# Fitting a nanobody to a Psychrobacter glutaredoxin

The binder, a nanobody, covers a patch of helices and loops on its target, a glutaredoxin family protein from Psychrobacter. This surface offers both hydrophobic side chains for packing and exposed backbone for hydrogen bonding.

Target sequence: MYDDNIEVLRARVIAASTSLNSTENNNQWWLLGTSGCHLCDIAEQILAQFQSVQPITYQNVDIAEFDEALMMDFATSIPVILTPSKRLDYPFSVMDLQQLLAHN

Starting binder: QVQLVETGGGLVQAGGSLRLSCAASGNISSFNRMGWYRQAPGKQRELVAAIFRSGSTRYADSVQGRFTISRDNAKNAVYLQMNSLTPEDTAVYFCNAIRIDRSSGPPIYAYWGQGTQVTVSS

Computed backbone of the complex, before any changes:
């Protein structure tokens, strides 16, 4: 399931975010979430565990910065990890992150 | 229930300034975004400026460099400083607030003020 839509989705996220740009963030993992989101906090803890064994980096992205259409697309799904090629919606484990990295 | 009340609109000559205020009945630190929209007669409502929980801001291209949005959590208020006004800025200005809470249904709550008229004369 190779998702041509991820490239388009990442371009939309870059355009909608105040913290991202295409030159510095094109190969990063993003954690899409927002302030006051308990599940987003749990996802950060899972990512911290994964980072202890894999040297990955990610950027937090606040969906409140998005236009309403894009915000609605994620509001029921956050936290979401968006890589250059894949989307992974919560729930996920460290094992899911290892599989995500292997296919990236 | 959150109420948003705009003040500070009025008639001003081109080149002048106005400061809009939006008072909220609830704690504005809980909102993920607050902002200002405007609607001129016969046109669609458009985003003018937004301020996010992080303190980051975003502006429409047409107002960049002339307008400044700010927030005062202690006063439960958001402000729009409008400088170098032109007749093209004439519109009703609306305060808006967004709260995102995945665990509630619906996951997005949007609140709107009643609007305040800004008229810029040449």

All structures and outcomes here are computed rather than measured, so they are plausible but unverified predictions. Numbering runs sequentially along each chain, and residues are the binder's unless marked as the target's. Each candidate is made from the reference, the best design so far, and only improvements are carried forward.

## Glutamate in place of Arg102

Could this CDR3 change cost the binder some of its grip?

Result: Yes, the predicted grip loosens greatly. Arg102 lies against target Leu39, Thr76 and Ile78 and hydrogen-bonds to the backbone of the last two. Glutamate is shorter and its side chain cannot donate such bonds, which may explain why no reliable pose emerges.

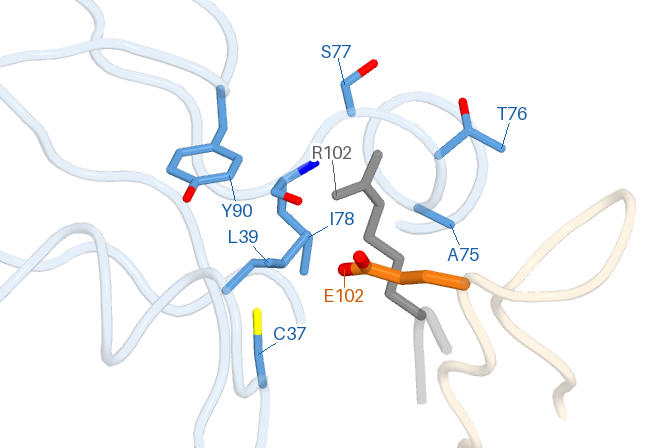
Glutamate (orange) in place of Arg102 (gray), with target Leu39, Thr76 and Ile78 (blue). In every panel, a dashed line is a polar contact in that particular model; the text counts only contacts that most of the models share.

## Tyrosine in place of Arg33, leucine in place of Ile108

How would this pair alter engagement with the target?

Result: It sharply weakens predicted engagement. Arg33 in CDR1 bonds to the backbone of target Phe66, while Ile108 in CDR3 meets target Met71, Met72 and Ala75. The candidate's placement is uncertain, and this pair alone cannot apportion blame.

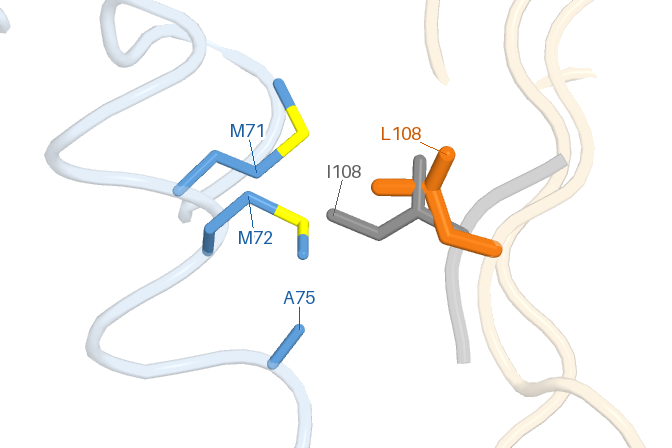
Leucine in place of Ile108, overlaid on the reference pose, with target Met71, Met72 and Ala75.

## Arginine in place of Ile108

Would arginine here hurt how the binder sticks?

Result: Yes, it is predicted to hurt. Arginine keeps none of isoleucine's steady contacts, probably because its charge suits the target's methionine patch poorly. Pro107 also loses target Ala75 and Thr76, although Tyr109 picks up target Met72.

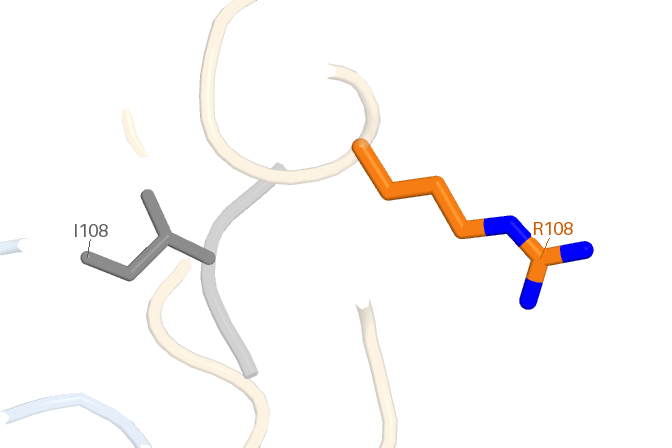
Arginine in place of Ile108, with the earlier binder overlaid on the new pose and no target residue near enough to draw.

## Threonine in place of Asn32, asparagine in place of Ser56

Does this candidate retain less affinity than the reference?

Result: Yes, it is predicted to retain far less. Asn32 in CDR1 hydrogen-bonds to target Thr34 and the backbone of target Ser35, whereas Ser56 in CDR2 only grazes target Thr18 and Glu65. Disrupting those bonds is a plausible cause, but no dependable pose confirms it.

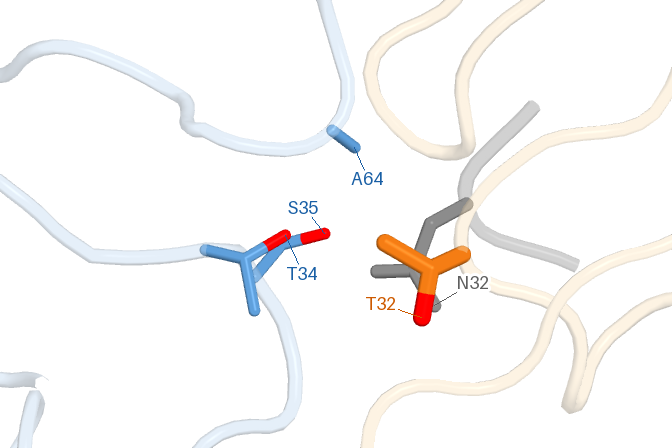
Threonine in place of Asn32, with target Thr34, Ser35 and Ala64.

## Glycine in place of Phe52, proline in place of Ile108

Does this pair represent an improvement in binding?

Result: No, a predicted regression. Phe52 in CDR2 rests on target Ala64 and Glu65. Glycine removes that ring, and proline constrains the backbone beside the target's methionines. Either could matter, and the pose is unresolved.

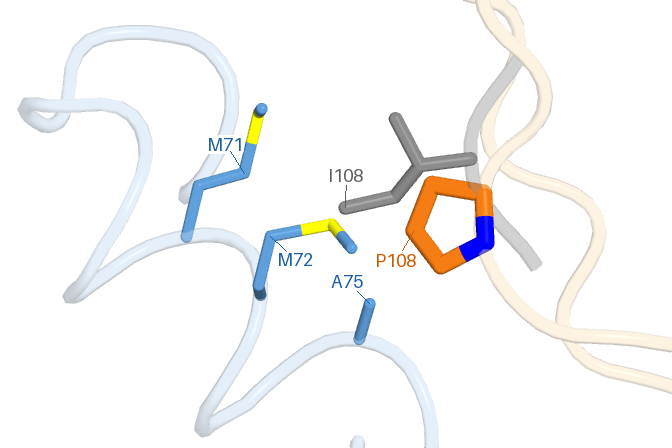
Proline in place of Ile108, with target Met71, Met72 and Ala75.

## Threonine in place of Asn32, glutamine in place of Arg33

Could these CDR1 changes cost the binder some grip?

Result: Yes, the modelled grip loosens greatly. Both replacements are polar but shorter, so they may miss the original bonds to target Thr34, Ser35 and Phe66. The candidate cannot be placed reliably.

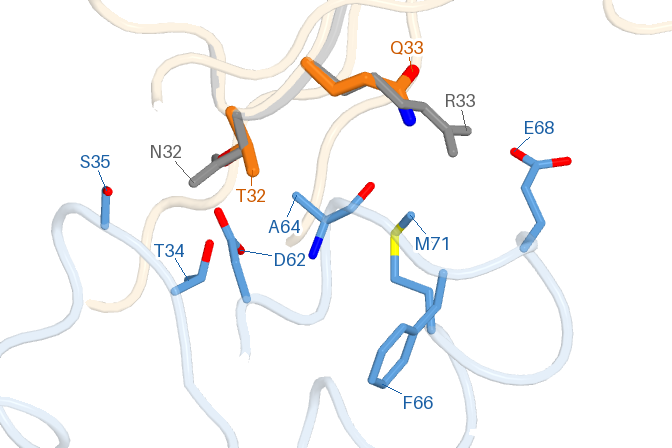
Threonine and glutamine in place of Asn32 and Arg33, overlaid on the reference pose, with target Thr34, Ser35 and Phe66.

## Glutamine in place of Arg33, alanine in place of Ser54

How would these changes affect engagement?

Result: They greatly weaken predicted engagement and leave the pose uncertain. Ser54 in CDR2 has no stable target contact to lose, so suspicion falls on removing Arg33, the partner of target Phe66.

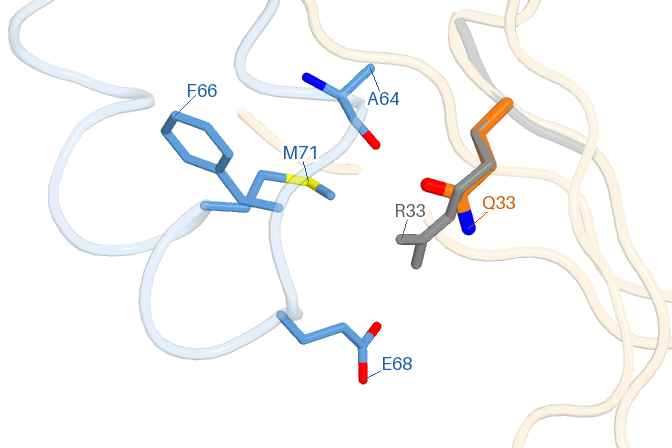
Glutamine in place of Arg33, overlaid on the reference pose, with target Ala64 and Phe66.

## Tyrosine in place of Ile100, methionine in place of Arg102

Would these CDR3 changes hurt how the binder sticks?

Result: Yes, they are predicted to hurt badly. Ile100 nestles among target Thr34, Ile63, Ala64 and Met71, where tyrosine may be too bulky. Methionine lacks arginine's hydrogen-bond donors. No trustworthy pose distinguishes these explanations.

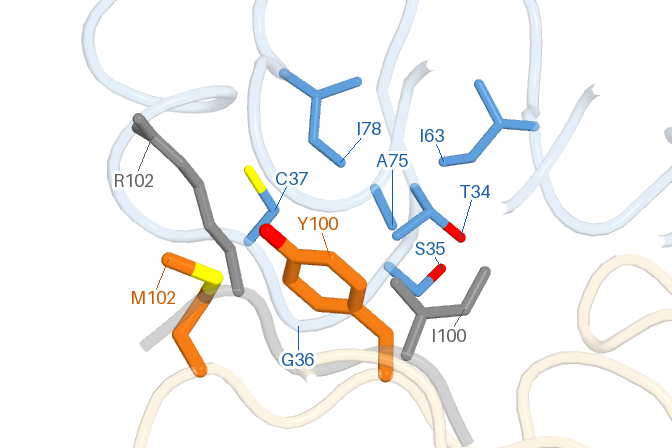
Tyrosine and methionine in place of Ile100 and Arg102, with target Thr34, Ile63 and Ile78.

## Arginine in place of Asn32

Does this candidate retain less affinity than the reference?

Result: Yes, its computed affinity is far lower. Compact asparagine bonds to target Thr34 and Ser35. A long, charged arginine may not fit there, though its placement is unclear.

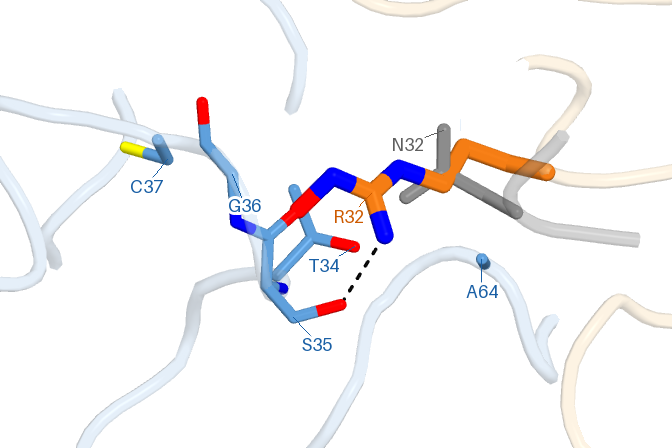
Arginine in place of Asn32, with target Thr34, Ser35 and Gly36.

## Phenylalanine in place of Arg102

Does an aromatic ring here improve binding?

Result: No, it brings a large predicted regression, with no convincing pose. The rigid ring offers hydrophobic surface but cannot reproduce arginine's side-chain hydrogen bonding near target Thr76 and Ile78.

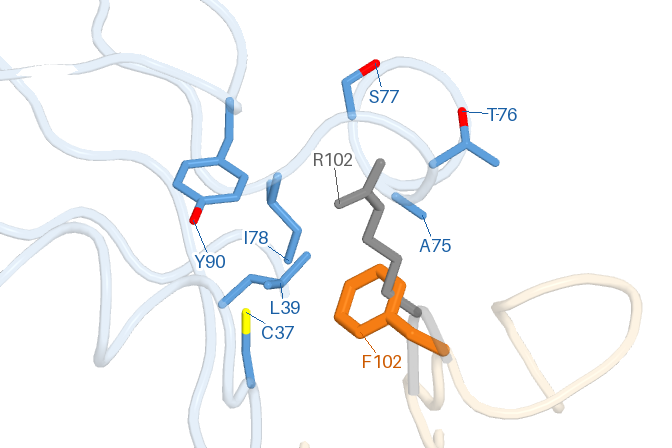
Phenylalanine in place of Arg102, with target Leu39, Thr76 and Ile78.

## Threonine in place of Ser54

Could this CDR2 change cost the binder some grip?

Result: No, the predicted grip stays about as before. Serine makes no lasting contact and threonine only brushes target Ser35, suggesting a peripheral position. The reference keeps serine.

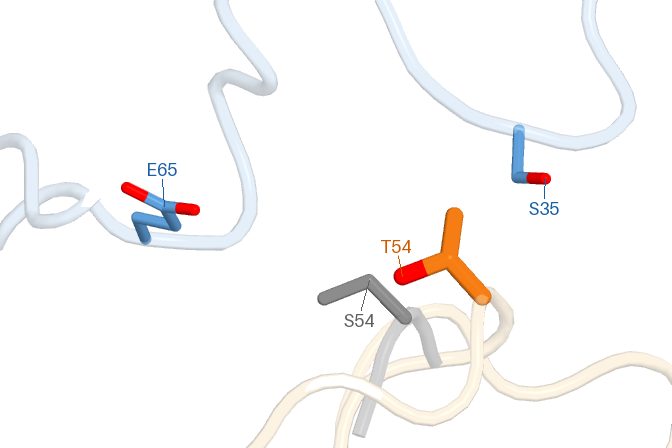
Threonine in place of Ser54, with target Ser35 and Glu65.

## Valine in place of Arg102

How would valine here alter engagement?

Result: It weakens predicted engagement. Valine still touches target Ile78 but loses target Leu39, Thr76 and both backbone bonds. It costs less than glutamate or phenylalanine, perhaps because a small, neutral group is easier to accommodate.

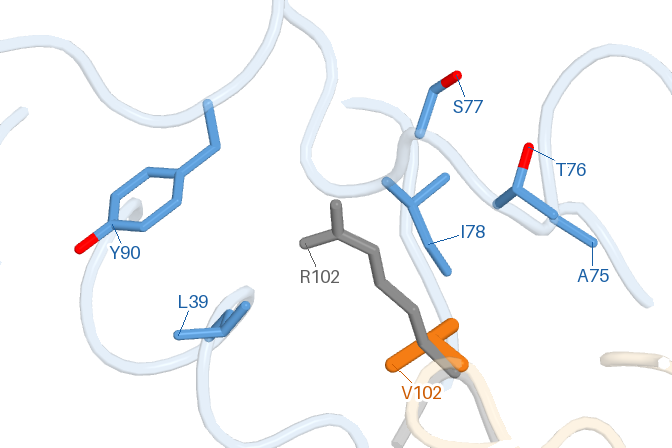
Valine in place of Arg102, with target Leu39, Thr76 and Ile78.

## Alanine in place of Pro107

Would this CDR3 change hurt how the binder sticks?

Result: No, it is actually predicted to help. Proline touches target Ala75 and Thr76, and alanine only the former, so contacts do not explain the gain. A less constrained loop may settle more comfortably. This candidate becomes the reference.

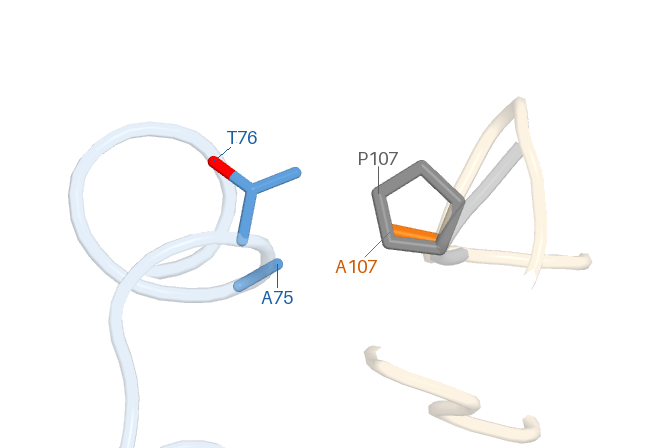
Alanine in place of Pro107, with target Ala75 and Thr76.

## Tyrosine in place of Arg33

Does this candidate retain less affinity than the new reference?

Result: Yes, it is expected to retain far less. In this reference, Arg33 lies against target Ala64 and bonds to the backbone of target Ala64 and Phe66. Tyrosine probably cannot mimic that arrangement, and by itself leaves the binder without a credible pose.

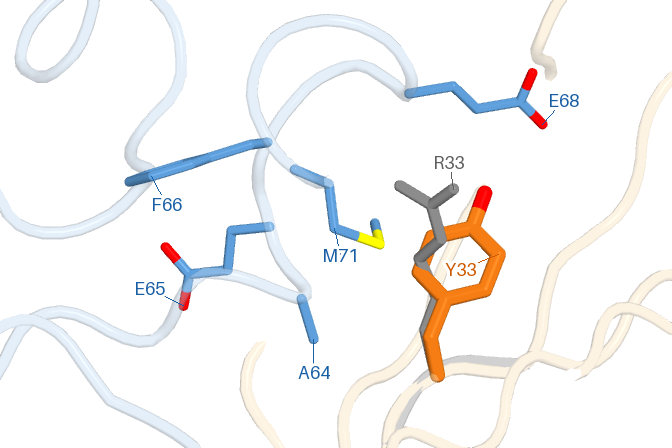
Tyrosine in place of Arg33, overlaid on the reference pose, with target Ala64 and Phe66.

## Methionine in place of Ile108

Does methionine here represent an improvement?

Result: No; predicted binding is about the same. Methionine keeps target Met71 and Met72 but loses target Ala75, while Ala107 gains target Thr76. The patch seems to accept another hydrophobic chain. The reference keeps isoleucine.

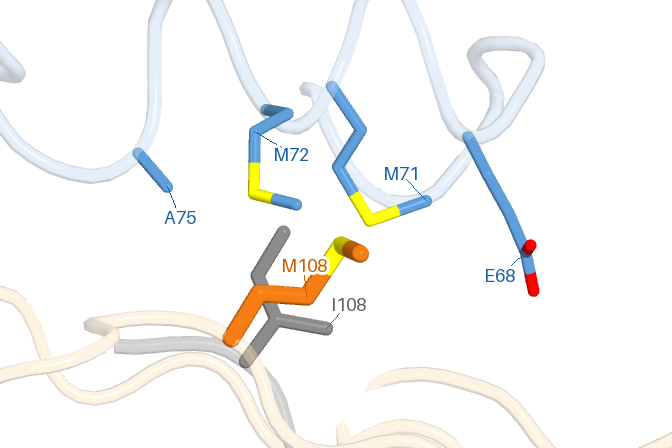
Methionine in place of Ile108, with target Met71, Met72 and Ala75.

## Leucine in place of Ile108, isoleucine in place of Ala110

Could these CDR3 changes cost the binder some grip?

Result: No, the predicted grip tightens. Leucine holds both target methionines but loses target Ala75, and Ala107 gains target Thr76. Where Ala110 has no steady contact, isoleucine reaches target Glu68. That added packing may drive the gain, but neither change is isolated. Both enter the reference.

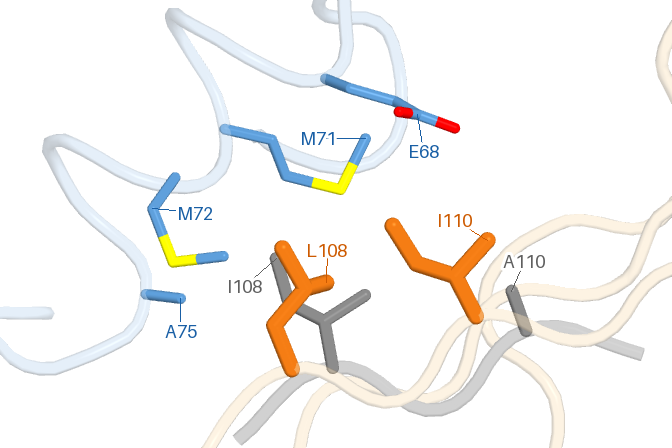
Leucine and isoleucine in place of Ile108 and Ala110, with target Glu68, Met71 and Met72.

## Tyrosine in place of Phe52

How would this change affect engagement?

Result: It leaves predicted engagement essentially unchanged. Either ring rests on target Ala64 and Glu65, and the hydroxyl adds no evident bond. The reference keeps phenylalanine.

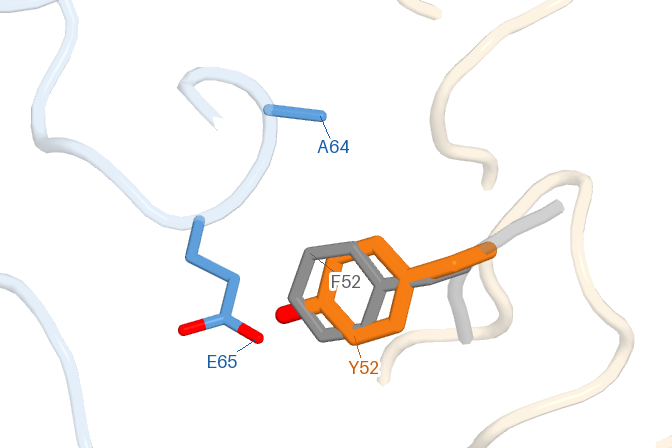
Tyrosine in place of Phe52, with target Ala64 and Glu65.

## Valine in place of Ile100, phenylalanine in place of Ile110

Would this pair hurt how the binder sticks?

Result: Yes, it is predicted to hurt. Valine keeps target Thr34 but loses target Ile63, Ala64 and Met71. Phenylalanine still meets target Glu68, and Leu108 gains target Ala75. An underfilled pocket around position 100 is the likelier, though unproven, cause.

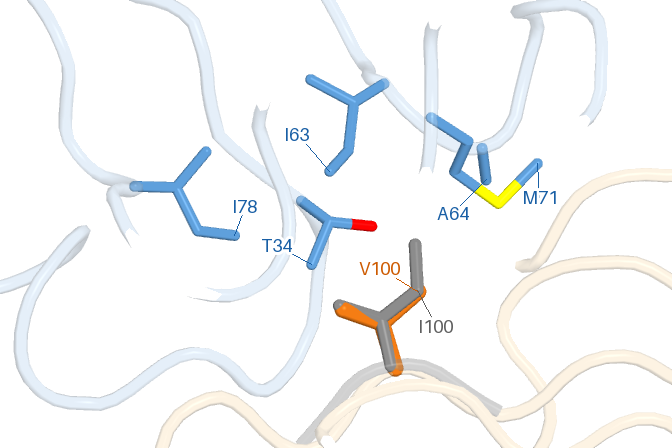
Valine in place of Ile100, with target Thr34, Ile63, Ala64 and Met71.

## Histidine in place of Asn32, tyrosine in place of Phe52

Does this candidate retain less affinity than the reference?

Result: Yes, it is predicted to retain less. Histidine keeps both hydrogen bonds and adds packing against target Thr34, tyrosine preserves the ring's contacts, and Arg53 gains a bond to target Ser35. These contacts do not explain the loss. Since tyrosine alone is neutral, histidine is the likelier cause.

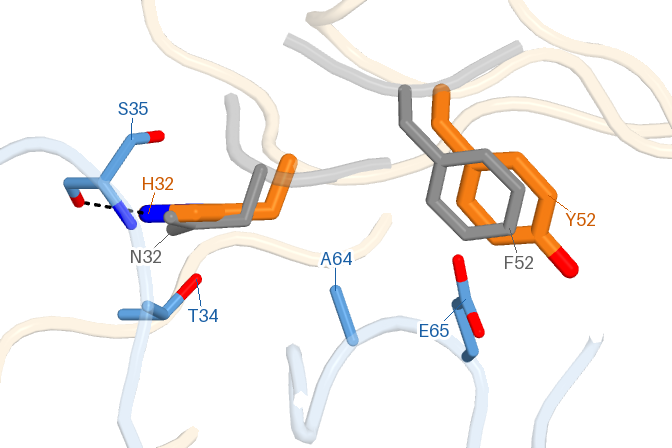
Histidine and tyrosine in place of Asn32 and Phe52, with target Thr34, Ser35, Ala64 and Glu65.

## What this target wants from a binder

The best design carries alanine in place of Pro107, leucine in place of Ile108 and isoleucine in place of Ala110. Its predicted binding is far better than the starting binder's, with moderate confidence in the interface.

Final binder: QVQLVETGGGLVQAGGSLRLSCAASGNISSFNRMGWYRQAPGKQRELVAAIFRSGSTRYADSVQGRFTISRDNAKNAVYLQMNSLTPEDTAVYFCNAIRIDRSSGPALYIYWGQGTQVTVSS

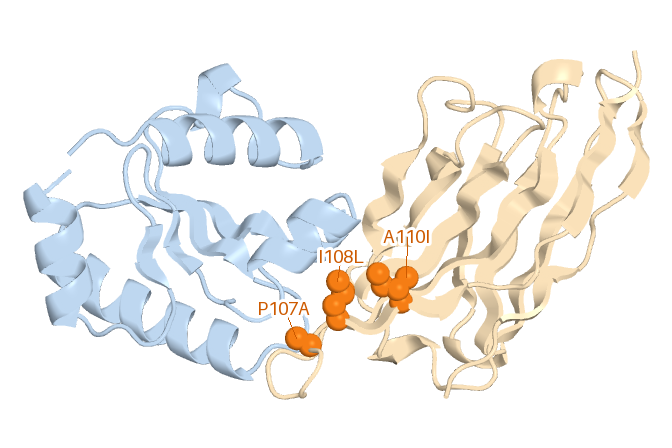
The final complex, with the target pale blue, the binder pale orange and the changed side chains as orange spheres.

The predictions favor keeping Asn32, Arg33 and Arg102, which hydrogen-bond to the target's backbone; every candidate replacing one fares worse. Arg53 and Arg58 also bond to target backbone, and Ile98 touches target Met71, but these three are untested.

For packing, they favor isoleucine at 100, phenylalanine or tyrosine at 52, and isoleucine, leucine or methionine at 108. The gains come in CDR3, from alanine at 107 and from leucine at 108 together with isoleucine at 110. The predictions argue against arginine at 108 and, less firmly because the changes come in pairs, against proline at 108, glycine at 52, and valine or tyrosine at 100.